# Tuning a nanobody against lactoylglutathione lyase

The target, a bacterial lactoylglutathione lyase: MRLAFTHIALHVADLDRSIQFYEDYCGLETVHLRDEPQGANVAWLAEPGKGDQFVVVLIDKGAPQPQPDGDFSHLGFALESKQAVDDVAARGGDLLAWPPRQAPYPVGYYCALKDPDGRFVEFSYGQPLGPGAELAESTGD

The starting nanobody: QVQLQESGGGLVQAGGSLRLSCAASGSIPSIISMTWYRQAPGKQREWVATMYDDDDQYYASSVEGRFTLSRDNAKNTVYLQMNSLKPEDTAVYYCNLETLFKEYWGQGTQVTVSS

A model of the two together, with the target as the first chain:
């Protein structure tokens, strides 16, 4: 039996704002945009050149539910250095939810922003697990 | 109810020093962190430095090596020692207290660094 982890889909209140957030902070690009006659718009975002590997789907439909208090569910993105994490935190402005922190294995050095709908998006350096684990060793360049 | 009061701002020449204070008063719940932000006119608020409840400290690249956090737990006060100040450090500095239940903001203190 073969499986692949293909996507996560998120309802968003404002598709253009959410596309802009994920392109500006997360380095994703829109690989498909669907305009539905019934009023829902759908955008498919991926890392450049990796649309066949993993996709974030944004759906402009319904009302996004706020995360409950104490729910820290989040997406994660790997960066190439501690300074890159600090730069995201500084650039994030009012969006910064978790200021930078060094955590024990396997988390690494991280911060988080809130996306336009209030979801946490983590940016980390030094996580040895998952896609981008090779970046945890990049200081030996 | 928690109230935060920043103090220690002012006018200083480039290369000078200031020490900001953020004093917390009231019924203070379990503290997670205290963070300094700054905002210059016409710019977004910018993260400056954070001290966590275990005394771990983190600094934005623009201030690392020049700014130092410290704390006096008896006074519920966190300090930001700002050395080697530059005109680009000119901003209103805000402190933020994150607790298990909610966050609190101070009113801000103006720092002006003249060339």
């Amino acid at each position: 039996m073969r499986l692949a982890f293909t996507h996560i889909a998120l309802h968003v209140a404002d598709l253009d704002r959410s596309i802009q957030f994920y392109e500006d902070y997360c380095g994703l690009e829109t690989v498909h945009l669907r305009d539905e006659p019934q009023g829902a718009n759908v955008a498919w975002l991926a890392e450049p050149g990796k649309g066949d590997q993993f996709v974030v789907v944004l759906i402009d439909k319904g009302a996004p539910q706020p995360q409950p208090d104490g729910d820290f569910s989040h997406l994660g993105f790997a960066l190439e250095s501690k300074q890159a994490v600090d730069d995201v935190a500084a650039r994030g402005g009012d969006l910064l939810a978790w200021p930078p922190r060094q955590a024990p294995y396997p988390v690494g050095y991280y911060c988080a922003l809130k996306d336009p709908d209030g979801r946490f998006v983590e940016f980390s350096y030094g996580q040895p697990l998952g896609p981008g684990a090779e970046l945890a060793e990049s200081t030996g360049d | 109810q928690v109230q935060l009061q920043e103090s220690g701002g002012g006018l200083v020449q480039a290369g000078g020093s200031l020490r900001l204070s953020c004093a917390a008063s009231g019924s203070i719940p379990s503290i997670i962190s205290m963070t300094w932000y700054r905002q210059a006119p016409g710019k977004q608020r910018e993260w400056v430095a954070t001290m966590y409840d275990d005394d771990d400290q983190y600094y934005a690249s623009s201030v690392e090596g020049r700014f130092t956090l410290s704390r006096d737990n008896a006074k519920n006060t966190v300090y930001l020692q700002m050395n080697s100040l530059k005109p680009e450090d000119t901003a209103v500095y805000y402190c933020n207290l994150e607790t298990l239940f909610k966050e609190y903001w101070g009113q801000g203190t103006q720092v002006t660094v003249s060339s």

The site spans a target helix carrying Asp86, Ala89 and Ala90, the following loop through Leu96, Pro99, Pro100 and Arg101, and nearby Tyr109. The starting binder meets it with its framework and CDR2, the second of its three binding loops.

All structures and binding effects here are computed, not measured in a lab. Numbering is sequential along each chain, not by an antibody scheme. Each variant makes swaps in the incumbent, the best binder so far, and is compared with it.

## 1. Tyr58 to Ile

Does swapping Tyr58 to Ile make the association less stable?

Prediction: Yes, less stable, so the starting design stays. The binder's Tyr58 lies against target Pro100, Arg101, Gln102 and Tyr109 and hydrogen-bonds to the Gln102 backbone. Isoleucine has neither ring nor hydroxyl, which may explain why the variant cannot be placed reliably.

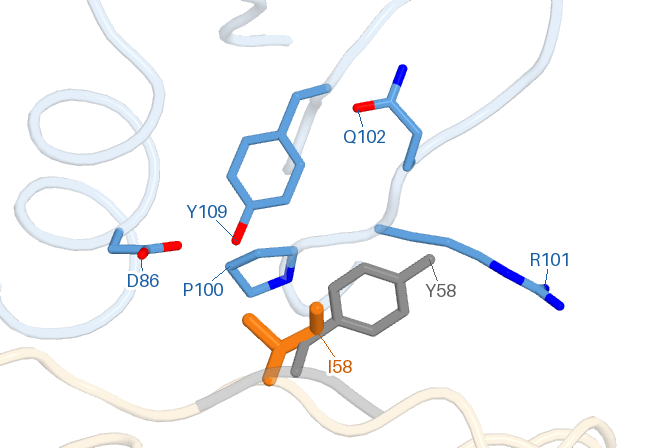
Tyr58 to Ile near target Pro100, Arg101, Gln102 and Tyr109, with the old side chain gray, the new one orange and target residues blue. Each close-up shows one of several predicted models, with close polar atoms joined by dashes; a bond that most other predictions lack is treated as absent in the text.

## 2. Swaps at 35, 54, 58 and 59

If we introduce Thr35 to Val, Asp54 to His, Tyr58 to Arg and Tyr59 to Asn, should the binder improve?

Prediction: No, expect a decline. The swaps remove the Tyr58 ring and the Asp54 charge that pairs with target Arg101. No dependable pose emerges, and no single swap can be blamed.

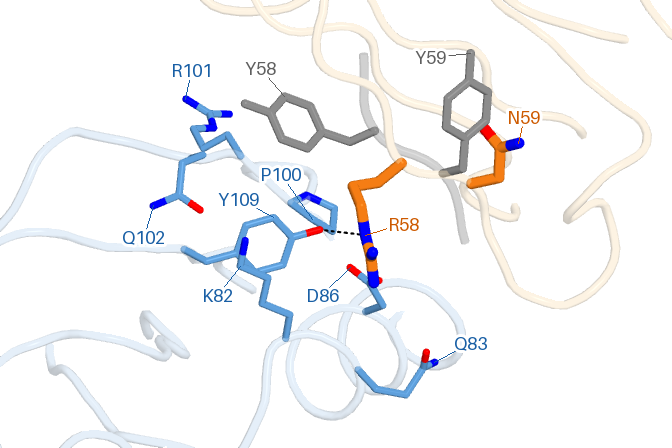
Tyr58 to Arg and Tyr59 to Asn, with target Asp86, Arg101 and Tyr109.

## 3. Lys102 to Gly

If Lys102 to Gly goes in, is the complex more or less stable?

Prediction: More stable, making this the new incumbent. Position 102, in CDR3, has no lasting target contact before or after. Binder Ser61 gains a hydrogen bond to target Gln83, so the effect may be indirect.

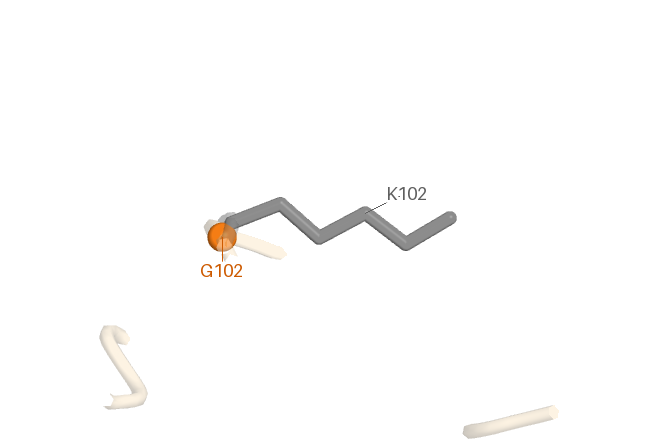
Lys102 to Gly, with no target residue close enough to draw.

## 4. Tyr52 to Ile

Should we expect Tyr52 to Ile to boost binding?

Prediction: No, expect a steep decline. Tyr52 rests against target Arg101 and hydrogen-bonds to the backbone of Pro99 and Pro100. Isoleucine's side chain cannot form such bonds, a plausible reason the pose becomes uncertain.

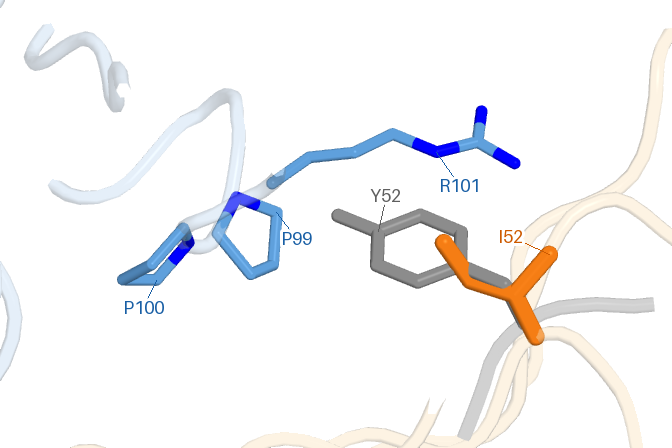
Tyr52 to Ile, laid onto the incumbent's pose beside target Pro99, Pro100 and Arg101.

## 5. Swaps at 31, 50, 55 and 98

Assume Ile31 to Val, Thr50 to Ser, Asp55 to Gly and Glu98 to Lys. Does binding drop?

Prediction: No, it is predicted to rise, and all four carry forward. Where Glu98 has no steady contact, Lys98 lies against target Trp98 and hydrogen-bonds to the Ala97 backbone. Binder Ile32 also meets that tryptophan. Ser50 loses most of its contact with target Pro99, while positions 31 and 55 stay off the interface. Lysine may be helping, but it is not tested alone.

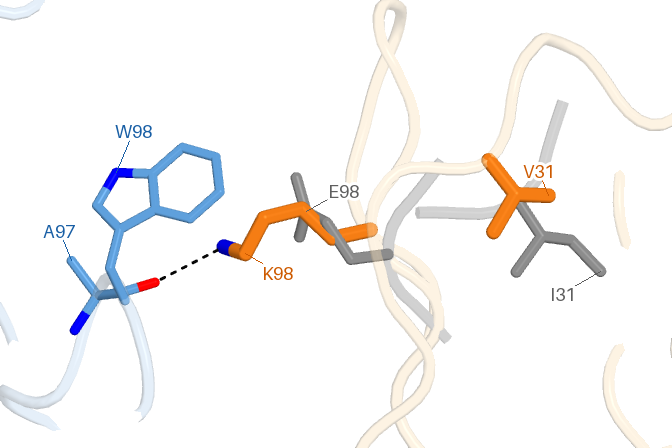
Glu98 to Lys and Ile31 to Val, with target Ala97 and Trp98.

## 6. Swaps at 35, 52, 54 and 58

Do Thr35 to Asn, Tyr52 to Ala, Asp54 to Val and Tyr58 to Trp destabilize the association?

Prediction: Yes, severely. Both tyrosines and the aspartate surrounding target Arg101 go at once, probably stripping away much of the hold on that loop. The binder has no convincing placement.

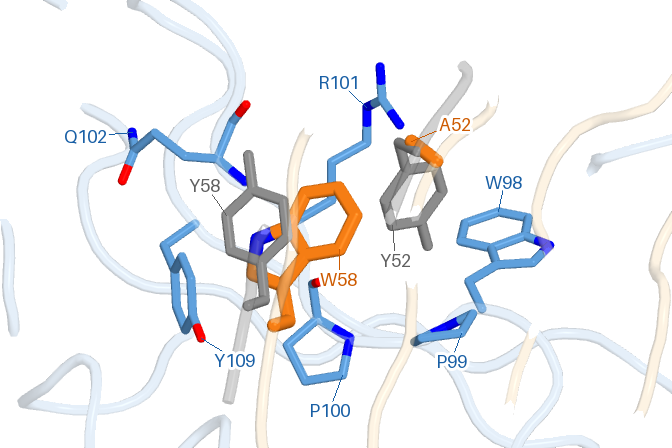
Tyr58 to Trp and Tyr52 to Ala, with target Pro99, Pro100, Arg101 and Tyr109.

## 7. Phe101 to Gly

If we introduce Phe101 to Gly, should the binder improve?

Prediction: Yes, improvement is expected, and the swap is kept. Neither residue steadily touches the target, so contacts don't explain it. Glycine may let CDR3 settle into a more suitable shape.

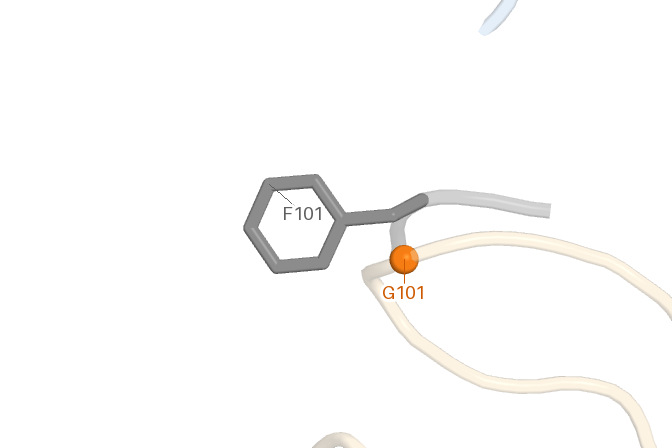
Phe101 to Gly, with no target residue within drawing range.

## 8. Swaps at 29, 33, 50 and 100

With Pro29 to Thr, Ser33 to Tyr, Ser50 to Thr and Leu100 to Ser, is the complex more or less stable?

Prediction: More stable, and this becomes the incumbent. Tyr33 reaches where serine does not, meeting target Pro99 and hydrogen-bonding to the Ala97 backbone. Restoring Thr50, with its extra methyl group, recovers packing on the same proline. Binder positions 29 and 100 remain out of steady contact.

In exchange, binder Ile32 leaves target Trp98, and binder Thr35 and Trp47 leave target Pro99. The new contacts may outweigh these losses, though the credit belongs to the set.

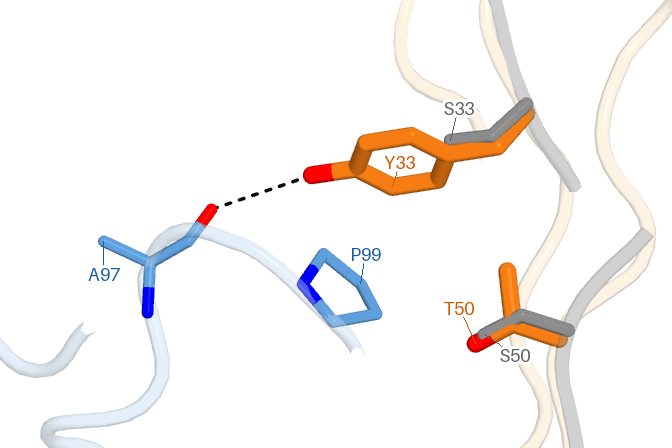
Ser33 to Tyr and Ser50 to Thr, with target Ala97 and Pro99.

## 9. Swaps at 33, 52, 54 and 56

Should Tyr33 to Met, Tyr52 to Trp, Asp54 to Glu and Asp56 to Trp boost binding?

Prediction: No, expect a large decline. Two tyrosines that bond to the target backbone disappear, and two bulky tryptophans enter CDR2. Either change could hurt, but the pose is too uncertain to tell.

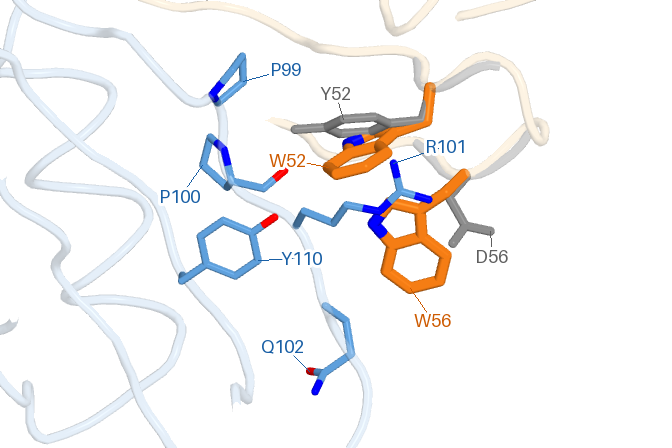
Tyr52 to Trp and Asp56 to Trp, laid onto the incumbent's pose near target Pro99 through Gln102 and Tyr110.

## 10. Tyr52 to Glu

Assume we swap Tyr52 to Glu. Does binding drop?

Prediction: Yes, it is predicted to drop sharply. Glu52 forms a salt bridge with target Arg101, but binder Asp54 loses its own. Binder Tyr33 gains contact with that arginine while losing its bond to target Ala97, and binder Thr50 leaves target Pro99. A new charge pair appears to be a poor substitute for tyrosine's bonds to the backbone.

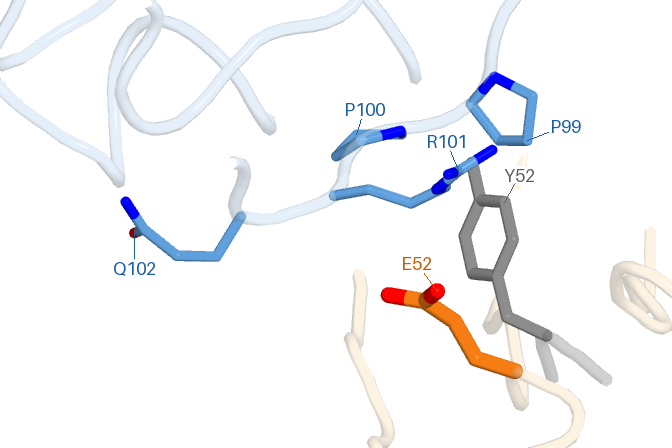
Tyr52 to Glu, with target Pro99 through Gln102.

## 11. Asp56 to Glu

Does Asp56 to Glu make the association less stable?

Prediction: No, stability is about the same, and the incumbent stays. Asp56 only grazes target Arg101 and Glu56 makes no steady contact, so little seems to be at stake.

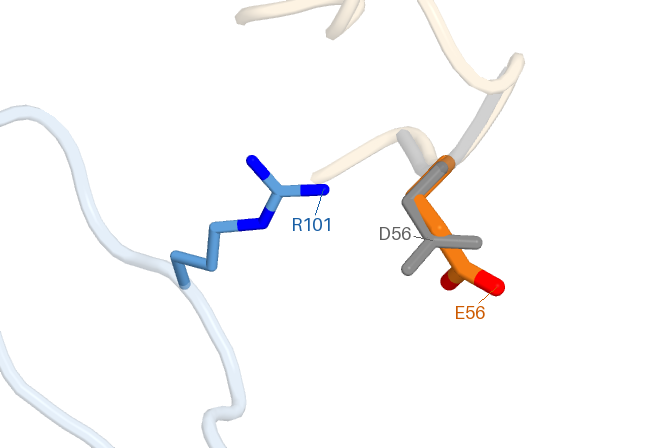
Asp56 to Glu, with target Arg101.

## 12. Tyr33 to Phe

If we introduce Tyr33 to Phe, should the binder improve?

Prediction: No, expect no meaningful change, so Tyr33 stays. Without the hydroxyl, the bond to target Ala97 goes, but the ring meets target Trp98 as well as Pro99. Binder Trp47 also regains that proline. Either the bond matters little or the added packing compensates.

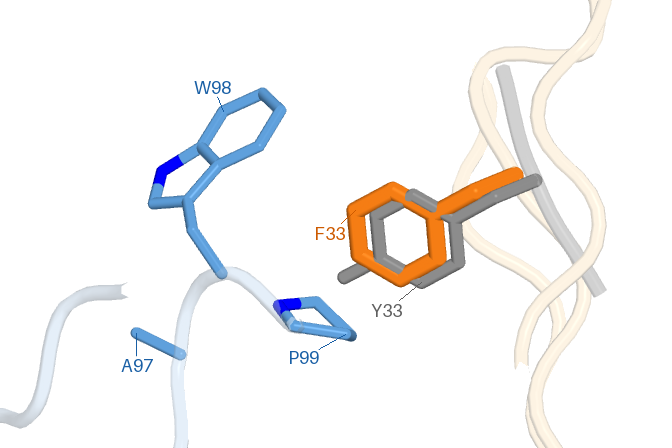
Tyr33 to Phe, with target Ala97, Trp98 and Pro99.

## 13. Tyr52 to Met

If Tyr52 to Met goes in, is the complex more or less stable?

Prediction: Far less stable, with no trustworthy pose. Flexible methionine probably replaces neither the flat ring against target Arg101 nor the hydroxyl that bonds to the neighboring backbone.

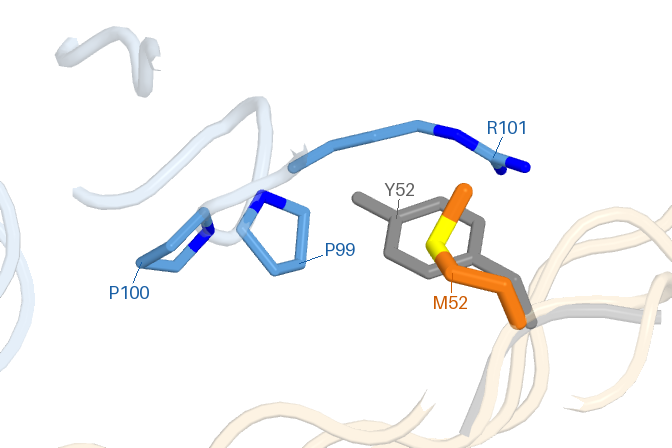
Tyr52 to Met, laid onto the incumbent's pose beside target Pro99, Pro100 and Arg101.

## 14. Swaps at 30, 34, 52 and 100

Should Ser30 to Gly, Met34 to Leu, Tyr52 to Trp and Ser100 to Lys boost binding?

Prediction: No, expect a decline. Trp52 rests on target Pro99 and Arg101 and keeps the backbone bond to Pro100, but loses the one to Pro99. Binder Ser61 also lets go of target Gln83. Tryptophan looks like a partial substitute, though the other swaps, all outside the interface, could contribute.

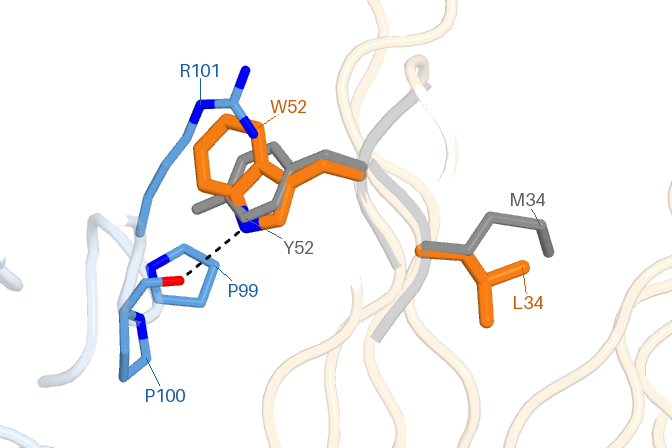
Tyr52 to Trp and Met34 to Leu, with target Pro99, Pro100 and Arg101.

## 15. Thr50 to Trp

Assume we swap Thr50 to Trp. Does binding drop?

Prediction: Yes, a large drop is expected. Thr50 sits directly against target Pro99, where there is probably no room for a double ring. The variant finds no reliable fit.

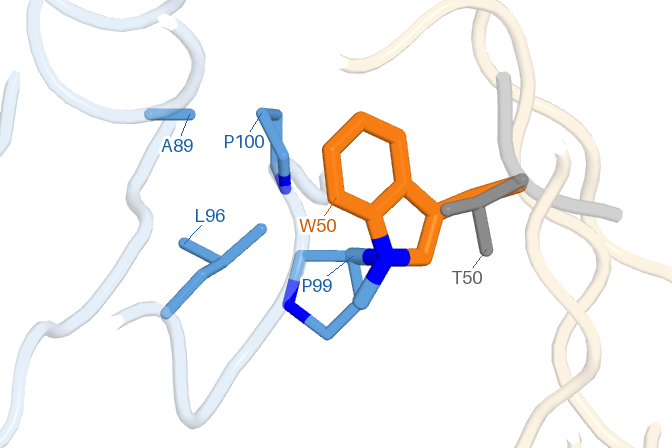
Thr50 to Trp, with target Ala89, Leu96, Pro99 and Pro100.

## 16. Tyr59 to Phe

Does Tyr59 to Phe make the association less stable?

Prediction: No, it is about as stable, and the incumbent remains. Either ring only brushes target Asp86. Binder Glu64 comes near that like charge, and binder Glu46 and Ser61 lose target Ala90 and Gln83 respectively, apparently at little net cost.

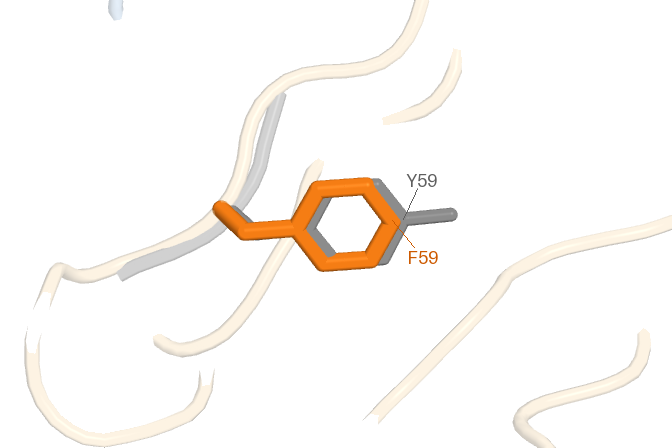
Tyr59 to Phe, with no target residue near enough to show.

## 17. Swaps at 33, 54, 58 and 59

If we introduce Tyr33 to Trp, Asp54 to Asn, Tyr58 to Arg and Tyr59 to Pro, should the binder improve?

Prediction: No, expect a major decline. Trp33 meets target Trp98 and Pro99 but lacks the Ala97 bond. Neutral Asn54 loses the salt bridge to target Arg101, and Arg58 keeps only target Tyr109 from the tyrosine's partners. These losses probably add up, and Pro59 may also strain the binder's backbone.

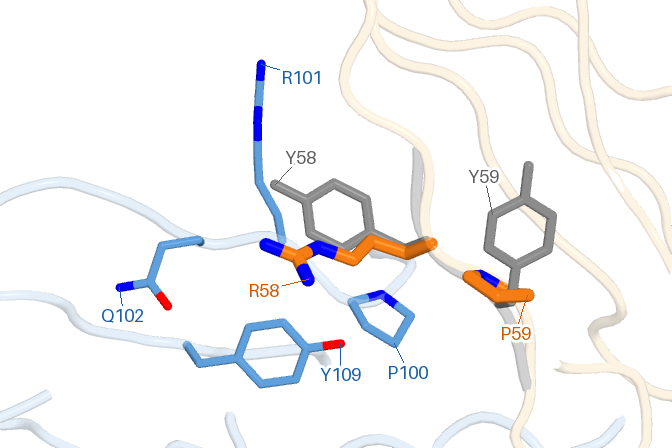
Tyr58 to Arg and Tyr59 to Pro, with target Pro100, Arg101, Gln102 and Tyr109.

## 18. Swaps at 30, 52, 57 and 103

With Ser30 to Asn, Tyr52 to Trp, Gln57 to Lys and Glu103 to Arg, is the complex more or less stable?

Prediction: Far less stable. The pose shifts, and Trp52 touches target Pro99 and Arg101 without tyrosine's backbone bonds. Positions 30 and 57 stay off the interface, while Arg103 newly meets target Asp94 and bonds to the Leu96 backbone.

Binder Tyr33, Arg45 and Asp56 gain polar contacts too, but the framework loses Tyr37's packing on target Leu96, Glu46's on target Ala90, and Arg45's salt bridge to target Asp94. The gains do not appear to cover the losses.

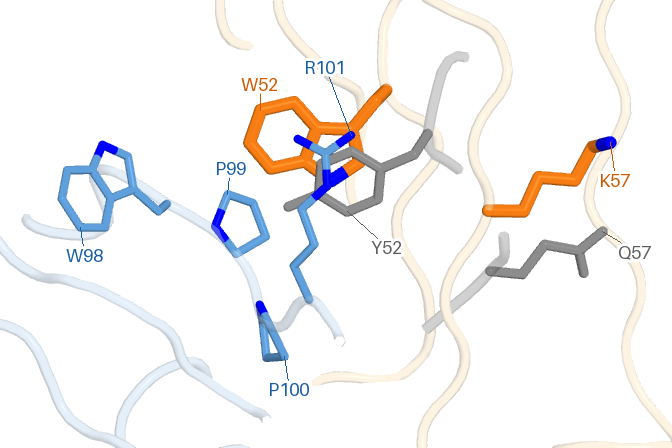
Tyr52 to Trp and Gln57 to Lys, with target Trp98 through Arg101.

## What this target wants

The best design is variant 8, which also carries the gains of variants 3, 5 and 7 and is predicted to bind far better than the start.

Its sequence: QVQLQESGGGLVQAGGSLRLSCAASGSITSVIYMTWYRQAPGKQREWVATMYDDGDQYYASSVEGRFTLSRDNAKNTVYLQMNSLKPEDTAVYYCNLKTSGGEYWGQGTQVTVSS

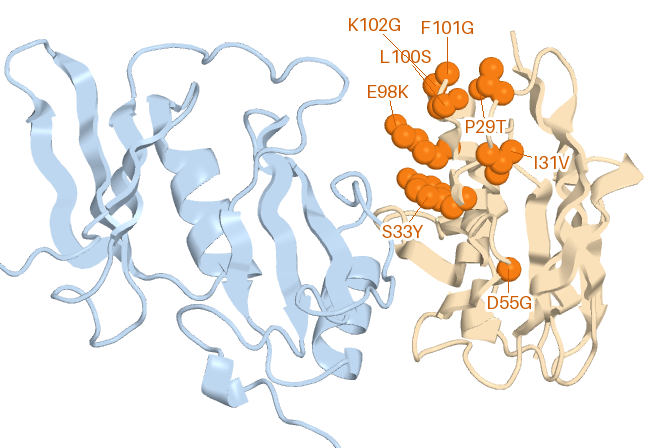
The final complex, with the target pale blue, the binder pale orange and side chains that differ from the start as orange spheres.

The predictions favor aromatic side chains against the target's proline-rich loop. Proline rings pack well on flat faces, and exposed backbone offers partners for a hydroxyl. Binder Tyr52 is the clearest case, since Ile, Glu and Met each fare far worse alone. Tyr58 is preferred too, while position 33 accepts Tyr or Phe.

Around those rings, the favored binder keeps a small Thr50 against target Pro99 and an acidic Asp54 beside target Arg101, although Asp54 is never swapped alone. In the framework, Tyr37 and Trp47 cover target Leu96, Trp47 and Glu46 rest on the helix, and Arg45 pairs with target Asp94.

Glycines at binder positions 101 and 102 each improve predicted binding without steady target contact. Lys98 arrives in a favorable group, but its contacts are not among those of the final interface. Conservative swaps at 56 and 59 change little.

The predictions argue against bulk at 50, against replacing Tyr52 or Tyr58, and against adding a charge pair at the expense of the hydrogen bonds that hold the target's loop.